# Minibinder mutations against antitoxin HicB

Target, antitoxin HicB: MTNYAVDAEHTGKWWVLQCREFPGAITQVRRLDQADQIVEAISFVSGDSPDTITVTVQPRLPDELGALISTAQAQRQRARELEASAARDLTRGARELVAHGLSQRDAAVILGVSHQRVHQLVTADALSTG

Starting minibinder: MSVELEKFLSIDENGIKNFYLKFKDGTVIFFSREEGESALIGVFDENGVKRLEAKKEKAEKMVKLLEEIMEEPSEEKVKEFVELVEELMQ

Predicted starting complex, target first:
């Protein structure tokens, strides 16, 4: 399987798709979800079987819009990482509170979670993280 | 001068007629048209890629010629098509 980068440019009515490695492989489609249409063009130009071809479509965007989208995607990824980190910290927090002699019910109030959740965090395998 | 086709591909998909002509010298000509519209033409050769537009009347003439080439290839018809493309490059 070979993956080809395909540049896409919107020309007012159509997306013009062009394979970066094989510039003679070009087509036009109404919507980006029709991009697989270029696979046959790439096969025609390259000689490779269509079954061995995949594409990654790279729409041409103004720099400002591209930067906005990239920033949004990065922030979403950071939020996922923070959520995972917070889950690990809650586990540590629950176990430390109980180790210092607090009841699981008091730990639940302090951590802002249910008592049932604290019970799960302190009784689970120490290597488990959420 | 020889305008020898190596390969010819015709794809009619999503209401768009697409034709690809690969010549033995490595040149590729792409022609794409939705009925009733202008046509997009791509020419790829040793100098790179050039994109051209054929207005509706010329595009209709070119589609008919490409369909004739598809049914019965001939050097005369291919040369005629290439000359029409070359007119757009001027």
């Amino acid at each position: 399987m070979t993956n080809y980068a395909v540049d896409a440019e919107h020309t007012g009515k159509w997306w013009v798709l062009q394979c970066r490695e094989f510039p003679g492989a070009i087509t036009q489609v109404r919507r980006l979800d029709q991009a697989d249409q270029i696979v046959e063009a790439i096969s025609f130009v390259s000689g490779d079987s269509p079954d061995t071809i995949t594409v990654t479509v790279q729409p041409r965007l103004p720099d400002e819009l591209g930067a906005l989208i990239s920033t949004a995607q990065a922030q979403r990824q950071r939020a996922r990482e923070l959520e995972a980190s917070a889950a690990r910290d809650l586990t540590r927090g629950a176990r430390e509170l109980v180790a210092h002699g607090l009841s699981q019910r008091d730990a639940a109030v302090i951590l802002g979670v249910s008592h049932q959740r604290v019970h799960q965090l302190v009784t689970a395998d120490a290597l488990s993280t959420g | 001068m020889s305008v020898e086709l190596e390969k010819f591909l015709s794809i009619d998909e999503n209401g768009i007629k697409n034709f690809y002509l690969k010549f033995k010298d490595g040149t590729v000509i792409f022609f794409s048209r939705e009925e009733g519209e202008s046509a997009l033409i791509g020419v790829f050769d040793e100098n790179g890629v050039k994109r051209l537009e054929a207005k509706k009347e010329k595009a209709e003439k070119m589609v008919k010629l490409l369909e004739e080439i598809m049914e019965e290839p001939s050097e005369e018809k291919v040369k005629e098509f290439v000359e029409l493309v070359e007119e757009l490059m001027q």

All structures and binding effects described here were predicted by computation, not measured.

## p.Glu13Thr + p.Glu34Gln

The mutant p.Glu13Thr + p.Glu34Gln ranked worse than the starting design, which remained the template. Binder Thr13 added a hydrogen bond to target Gln37, but in a binder loop, Gln34 reduced the salt bridge with target Arg30 to a hydrogen bond. The lost charge pairing may have outweighed the gain.

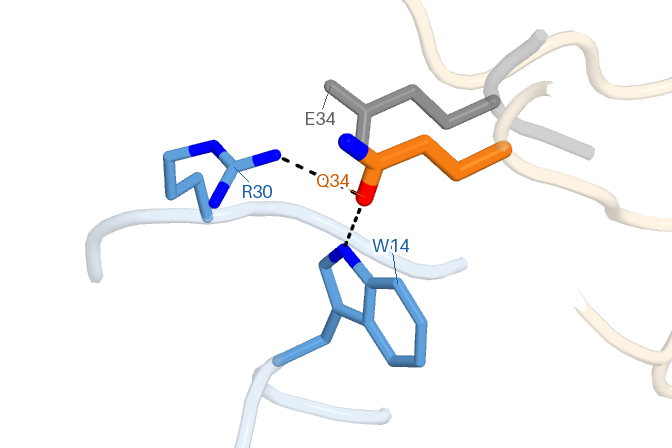
Binder p.Glu34Gln beside target Trp14 and Arg30, with the old side chain gray, the new one orange and target residues blue. Dashes in these pictures mark polar contacts in a single prediction; the discussion ignores those that don't recur across predictions.

## p.Ile16Ala + p.Arg51Asn

Combining p.Ile16Ala + p.Arg51Asn was predicted to be very harmful. On binder strand 5, Arg51 had paired with target Glu9, hydrogen-bonded to Gln18 and lain against Val16 and Ile26. The short, neutral asparagine only grazed Ile26. Binder Ala16 still met target Trp14, making position 51 the likelier cause.

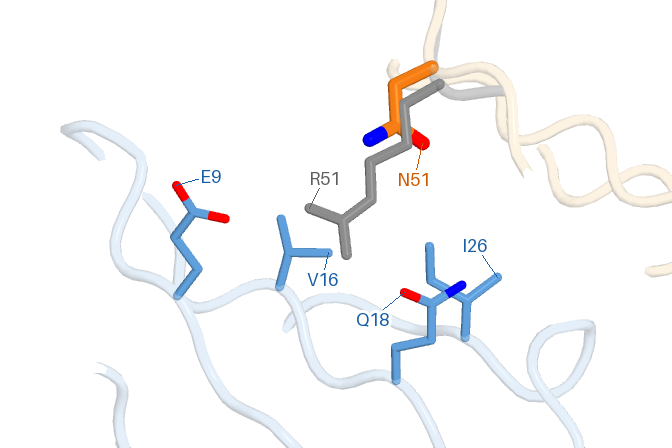
Binder p.Arg51Asn with target Glu9, Val16, Gln18 and Ile26.

## p.Ser32Leu

On its own, p.Ser32Leu ranked far worse. Ser32, on binder strand 3, had rested against target Gln28 and hydrogen-bonded to it. Leucine lacks the hydroxyl and may be too bulky here, but the complex could not be modelled reliably enough to tell.

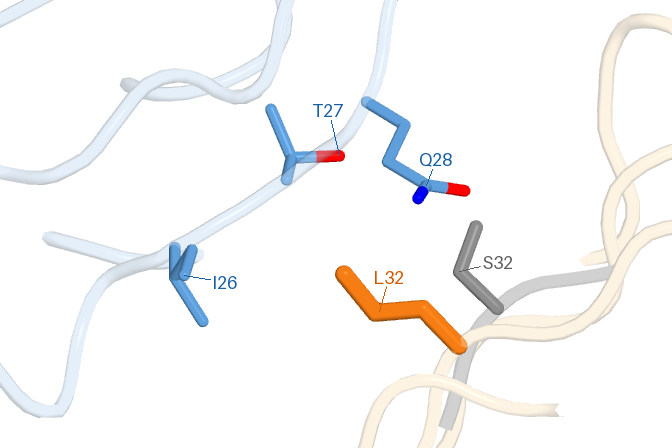
Binder p.Ser32Leu with target Ile26, Thr27 and Gln28.

## p.Phe8Thr + p.Val28Leu

The pair p.Phe8Thr + p.Val28Leu ranked better and became the template. On binder strand 3, Val28 had only brushed target Gly24, whereas the longer leucine reached Phe44 on the target helix. Binder residue 8 hardly met that ring before or after. Added hydrophobic contact from Leu28 is a plausible explanation, though neither mutation was tested alone.

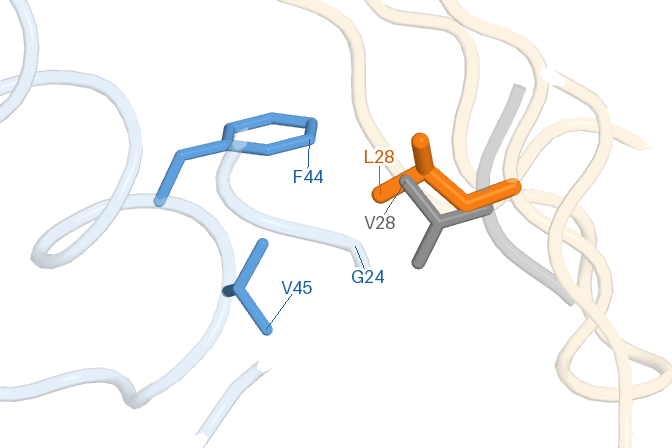
Binder p.Val28Leu with target Gly24, Phe44 and Val45.

## p.Asn18Leu + p.Arg51Leu

Against the new template, p.Asn18Leu + p.Arg51Leu ranked worse. Binder Leu18, on strand 2, traded a hydrogen bond to target Thr27 for contact with Gln37. Binder Leu51 gave up the salt bridge to target Glu9 and the hydrogen bond to Gln18. These polar partners seemed poorly served by hydrocarbon side chains.

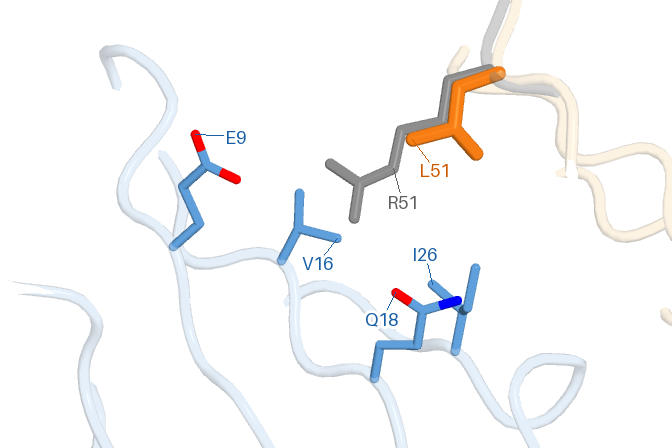
Binder p.Arg51Leu with target Glu9, Val16, Gln18 and Ile26.

## p.Phe44Asp + p.Val49Phe

Together, p.Phe44Asp + p.Val49Phe were predicted to be helpful, and both entered the template. Binder Phe44, on strand 4, had covered target loop residues Pro23 and Gly24; aspartate instead hydrogen-bonded to the Gly24 backbone. On the binder's next strand, Phe49 spanned target Pro23, Gly24 and Ile26, where valine had reached only Pro23. The new ring apparently took over covering the loop, with a polar bond added alongside.

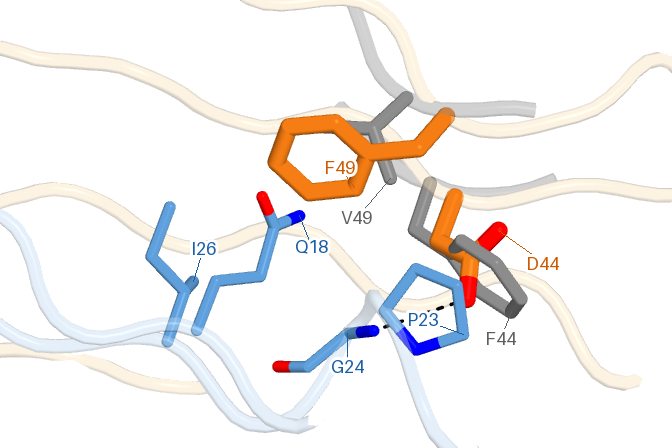
Binder p.Phe44Asp + p.Val49Phe with target Gln18, Pro23, Gly24 and Ile26.

## p.Arg33Tyr

The single mutation p.Arg33Tyr ranked better and was carried forward. Binder Arg33, on strand 3, had only skimmed target Gln28, and tyrosine made no lasting contact, so direct interactions did not explain the gain. The effect may have been indirect: among other shifts, binder Asn18 gained hydrogen bonds to target Gln37 and the Gln28 backbone, and binder Ile16 moved from target Gln28 to Arg30.

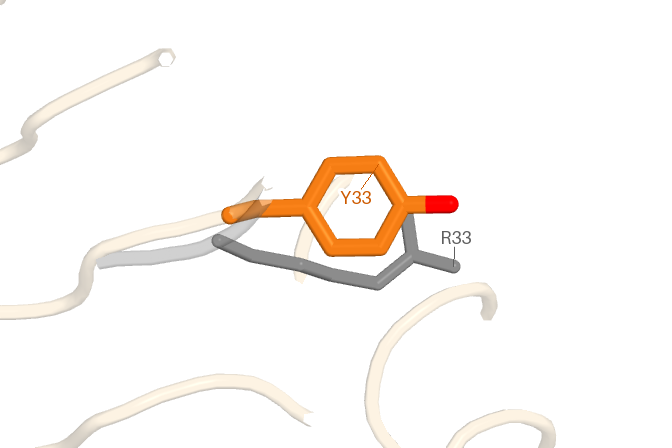
Binder p.Arg33Tyr, with no target residue near enough to draw.

## p.Ile16Lys + p.Glu80Lys

Introducing p.Ile16Lys + p.Glu80Lys was predicted to be harmful. On binder strand 2, Lys16 stayed against target Trp14 but exchanged Val29 and Arg30 for Gln28, perhaps repelled by the arginine's positive charge. Binder residue 80, in helix 2, had no stable target contact in either form.

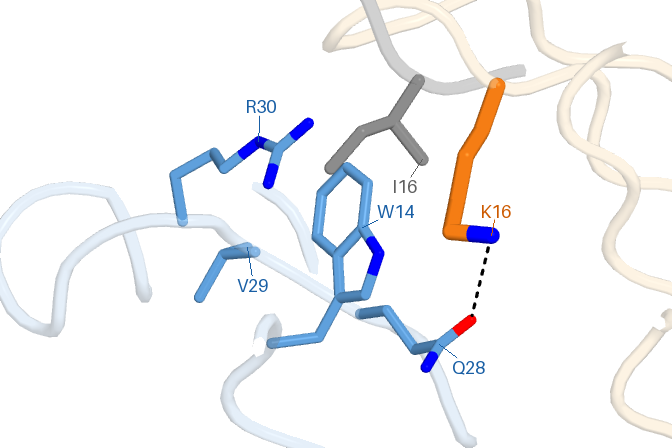
Binder p.Ile16Lys with target Trp14, Gln28, Val29 and Arg30.

## p.Glu13Arg + p.Phe49Leu

The mutant p.Glu13Arg + p.Phe49Leu ranked about level with the template and was not kept. Binder Arg13 turned a like-charge approach to target Glu40 into a salt bridge. Binder Leu49 held target Pro23 and Ile26 but lost Gly24. The effects may have cancelled, or both been small.

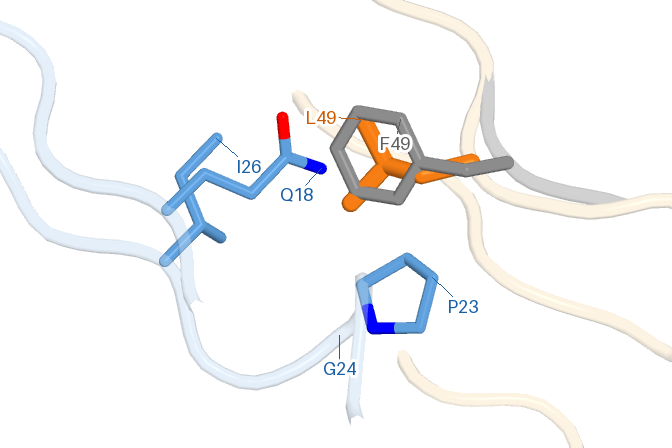
Binder p.Phe49Leu with target Gln18, Pro23, Gly24 and Ile26.

## p.Leu9Glu

With p.Leu9Glu, the design ranked far worse. Leu9, on binder strand 1, had nestled against target Glu40 and Phe44. Glutamate held neither, and binder Lys7 also lost its grip on that phenylalanine. A carboxylate probably fitted badly beside another acid and an aromatic ring.

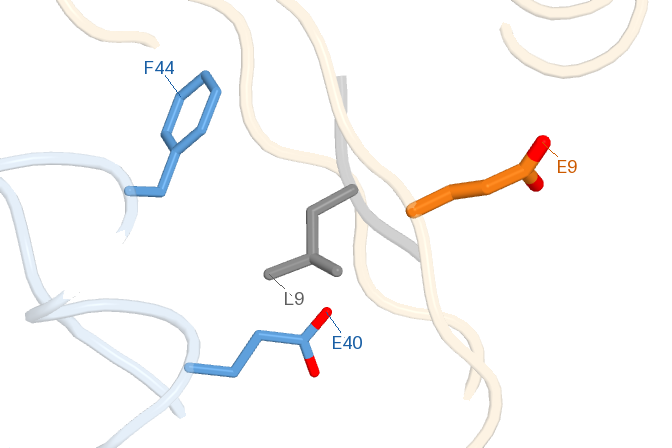
Binder p.Leu9Glu with target Glu40 and Phe44.

## p.Ile11Ser + p.Leu40Glu

The combination p.Ile11Ser + p.Leu40Glu was predicted to be strongly harmful. Binder Ile11, on strand 1, had leaned on target Gln37 and Glu40, while serine scarcely reached the latter. On binder strand 4, the new glutamate kept target Gln28 but lost Val16. Both mutations removed nonpolar contact, and either could have driven the drop.

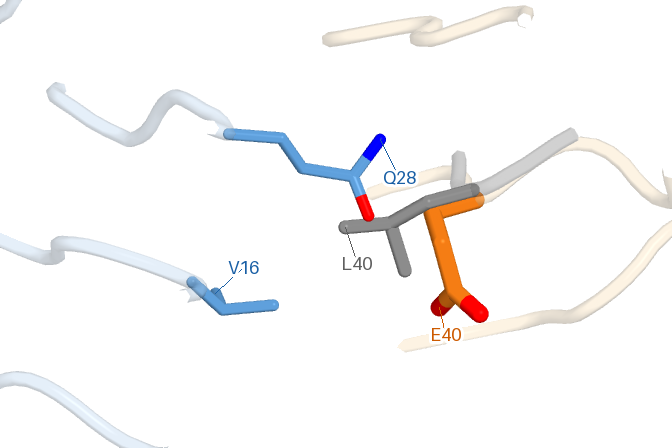
Binder p.Leu40Glu with target Val16 and Gln28.

## p.Ile11Tyr

Alone, p.Ile11Tyr ranked worse. The tyrosine retained target Gln37 but not Glu40, and binder Ile16 came away from target Val29 and Arg30. The large ring may have disturbed the fit of the neighbouring strand.

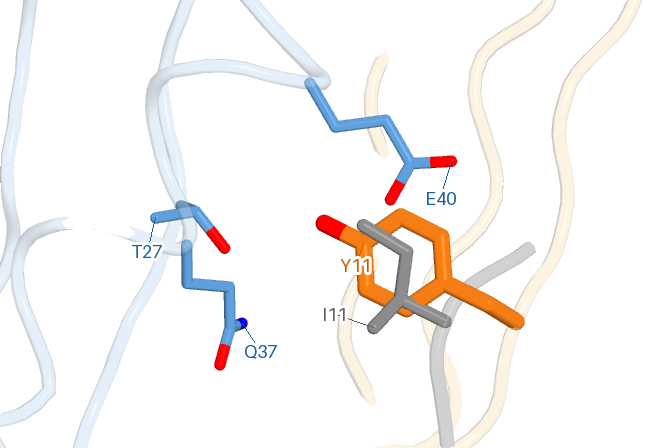
Binder p.Ile11Tyr with target Thr27, Gln37 and Glu40.

## p.Lys7Gln

The mutation p.Lys7Gln was predicted to be harmless, but was not adopted. Gln7, on binder strand 1, still lay against target Phe44 without lysine's hydrogen bond to its backbone. Binder Lys22 picked up such a bond, possibly compensating.

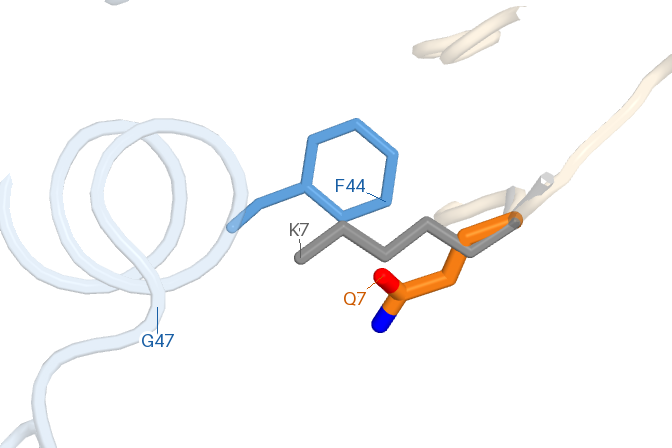
Binder p.Lys7Gln with target Phe44 and Gly47.

## p.Ile11Lys + p.Glu37Gly

Pairing p.Ile11Lys + p.Glu37Gly gave a mutant that ranked worse. Binder Lys11 formed a salt bridge with target Glu40 but left Gln37. In a binder loop, Gly37 surrendered the salt bridge to target Lys13 and contact with Trp14. The new charge pair apparently could not cover these losses.

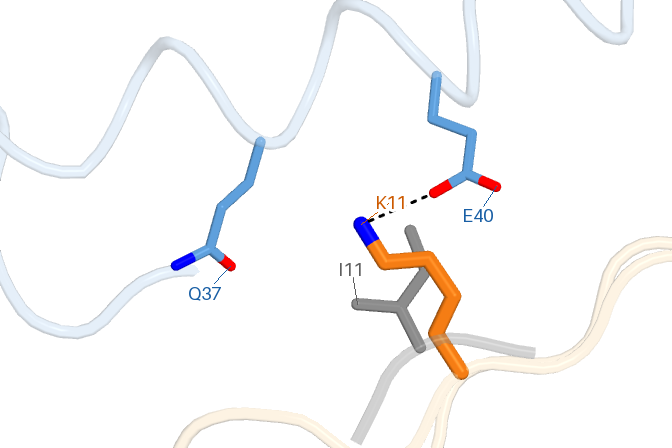
Binder p.Ile11Lys with target Gln37 and Glu40.

## p.Lys7Glu + p.Ile11Ser

Jointly, p.Lys7Glu + p.Ile11Ser were predicted to be harmful. As with the tolerated Gln7, binder Glu7 stayed against target Phe44 while binder Lys22 took over the backbone bond. That pointed tentatively to binder Ser11, which lost most of isoleucine's contact with the target helix.

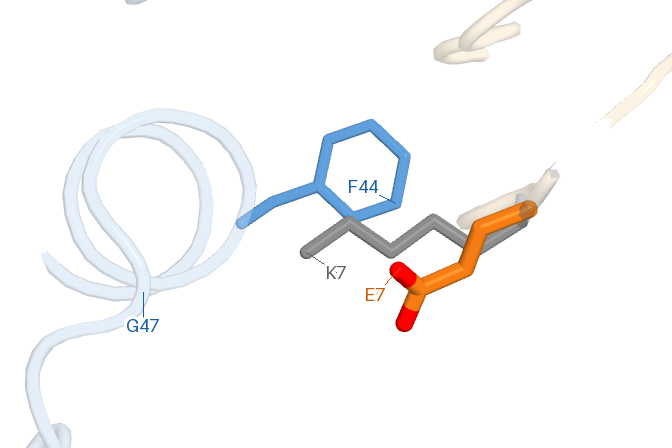
Binder p.Lys7Glu with target Phe44 and Gly47.

## p.Glu37Asn + p.Asp44Thr

The ranking was essentially unchanged by p.Glu37Asn + p.Asp44Thr, so the template stood. Binder Asn37 kept target Trp14 and hydrogen-bonded to Lys13, perhaps an adequate substitute for the salt bridge. Binder Thr44 lost the bond to the target Gly24 backbone, suggesting that it was dispensable here.

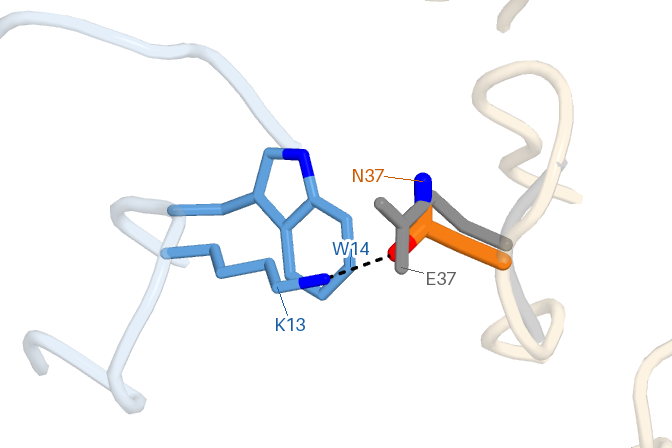
Binder p.Glu37Asn with target Lys13 and Trp14.

## p.Glu13Leu + p.Glu37Gln

The mutant p.Glu13Leu + p.Glu37Gln ranked worse. Binder Leu13 removed the like charge near target Glu40 but made little contact. Binder Gln37 kept target Trp14 yet, unlike asparagine, did not engage Lys13, which may account for the difference.

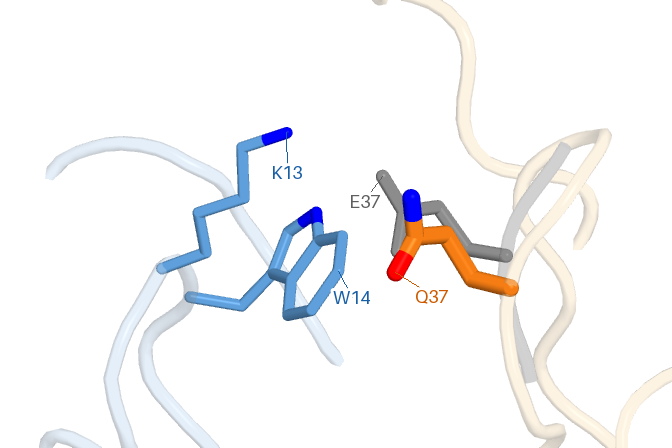
Binder p.Glu37Gln with target Lys13 and Trp14.

## p.Ile16Val + p.Ser38Ala

The trims p.Ile16Val + p.Ser38Ala were predicted to be harmless, though neither was retained. Binder Val16 only brushed target Trp14, Gln28 and Arg30, and binder loop residue 38 remained at the fringe of Trp14. Isoleucine's closer fit therefore seemed inessential.

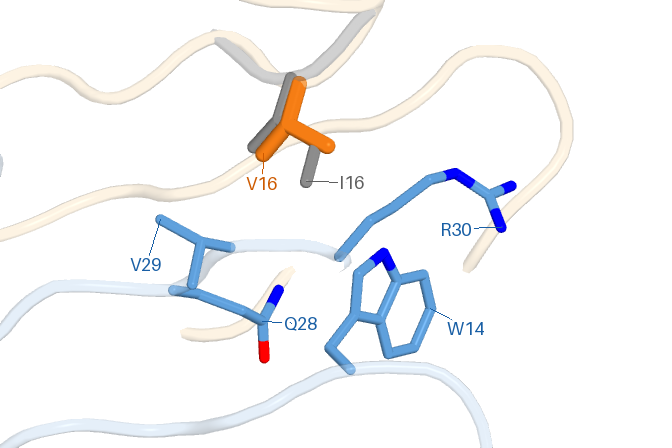
Binder p.Ile16Val with target Trp14, Gln28, Val29 and Arg30.

## p.Lys7Leu + p.Leu28Phe

With p.Lys7Leu + p.Leu28Phe, the mutant ranked far worse. Binder Phe28 reached target Phe44 as well as Val45, but binder Leu7, Leu9 and Ile11 all lost contacts with that helix. The bulkier ring may have displaced strand 1, or Leu7 may have failed to anchor it.

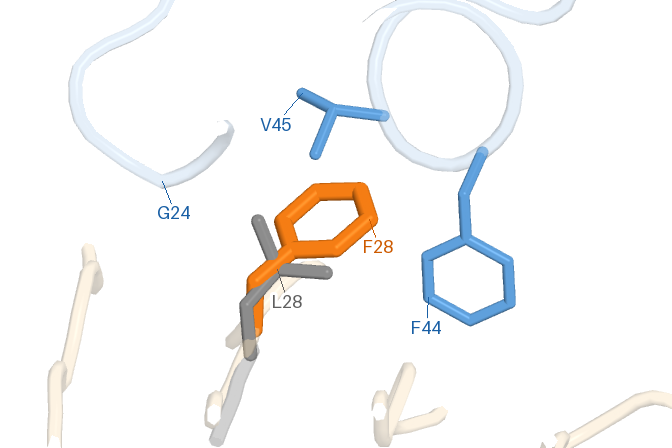
Binder p.Leu28Phe with target Gly24, Phe44 and Val45.

## The resulting design

The best design carried p.Phe8Thr + p.Val28Leu + p.Arg33Tyr + p.Phe44Asp + p.Val49Phe. It ranked far better than the start, and its interface was predicted with confidence.

Final sequence: MSVELEKTLSIDENGIKNFYLKFKDGTLIFFSYEEGESALIGVDDENGFKRLEAKKEKAEKMVKLLEEIMEEPSEEKVKEFVELVEELMQ

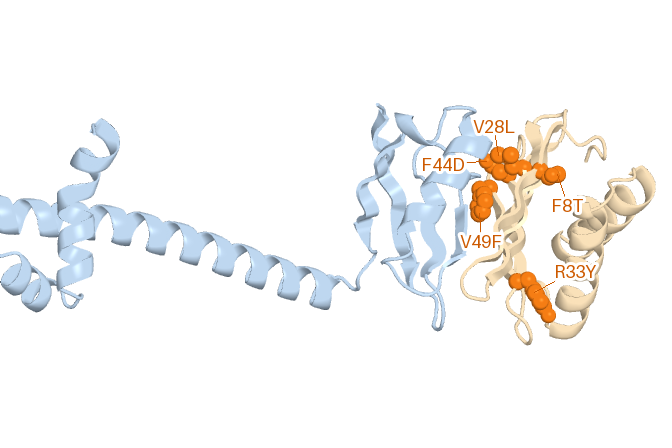
The whole final complex, with the target pale blue, the binder pale orange and side chains differing from the start as orange spheres.

## What HicB wants from a binder

Against the target helix, the predictions favored medium-sized aliphatic side chains at binder positions 9, 11 and 28, beside Tyr20, which was never varied. They also favored hydrophobic cover of target Pro23 and Ile26 by binder Phe49, or possibly leucine, and of target Val16 by binder Leu40.

The favored polar contacts joined binder Ser32 to target Gln28, and binder Asn18 to target Thr27, Gln28 and Gln37. Binder Arg51, Glu34 and Glu37 complemented the charges of target Glu9, Arg30 and Lys13, respectively. Binder Gln7, Val16, Asn37 and Thr44 appeared tolerable. Many of these preferences rested on paired mutations.

The predictions argued most directly against glutamate at binder position 9, leucine at 32 and tyrosine at 11. Less certainly, they disfavored lysine at 16, phenylalanine at 28 and removal of Arg51. They favored tyrosine at 33 even without a lasting target contact of its own.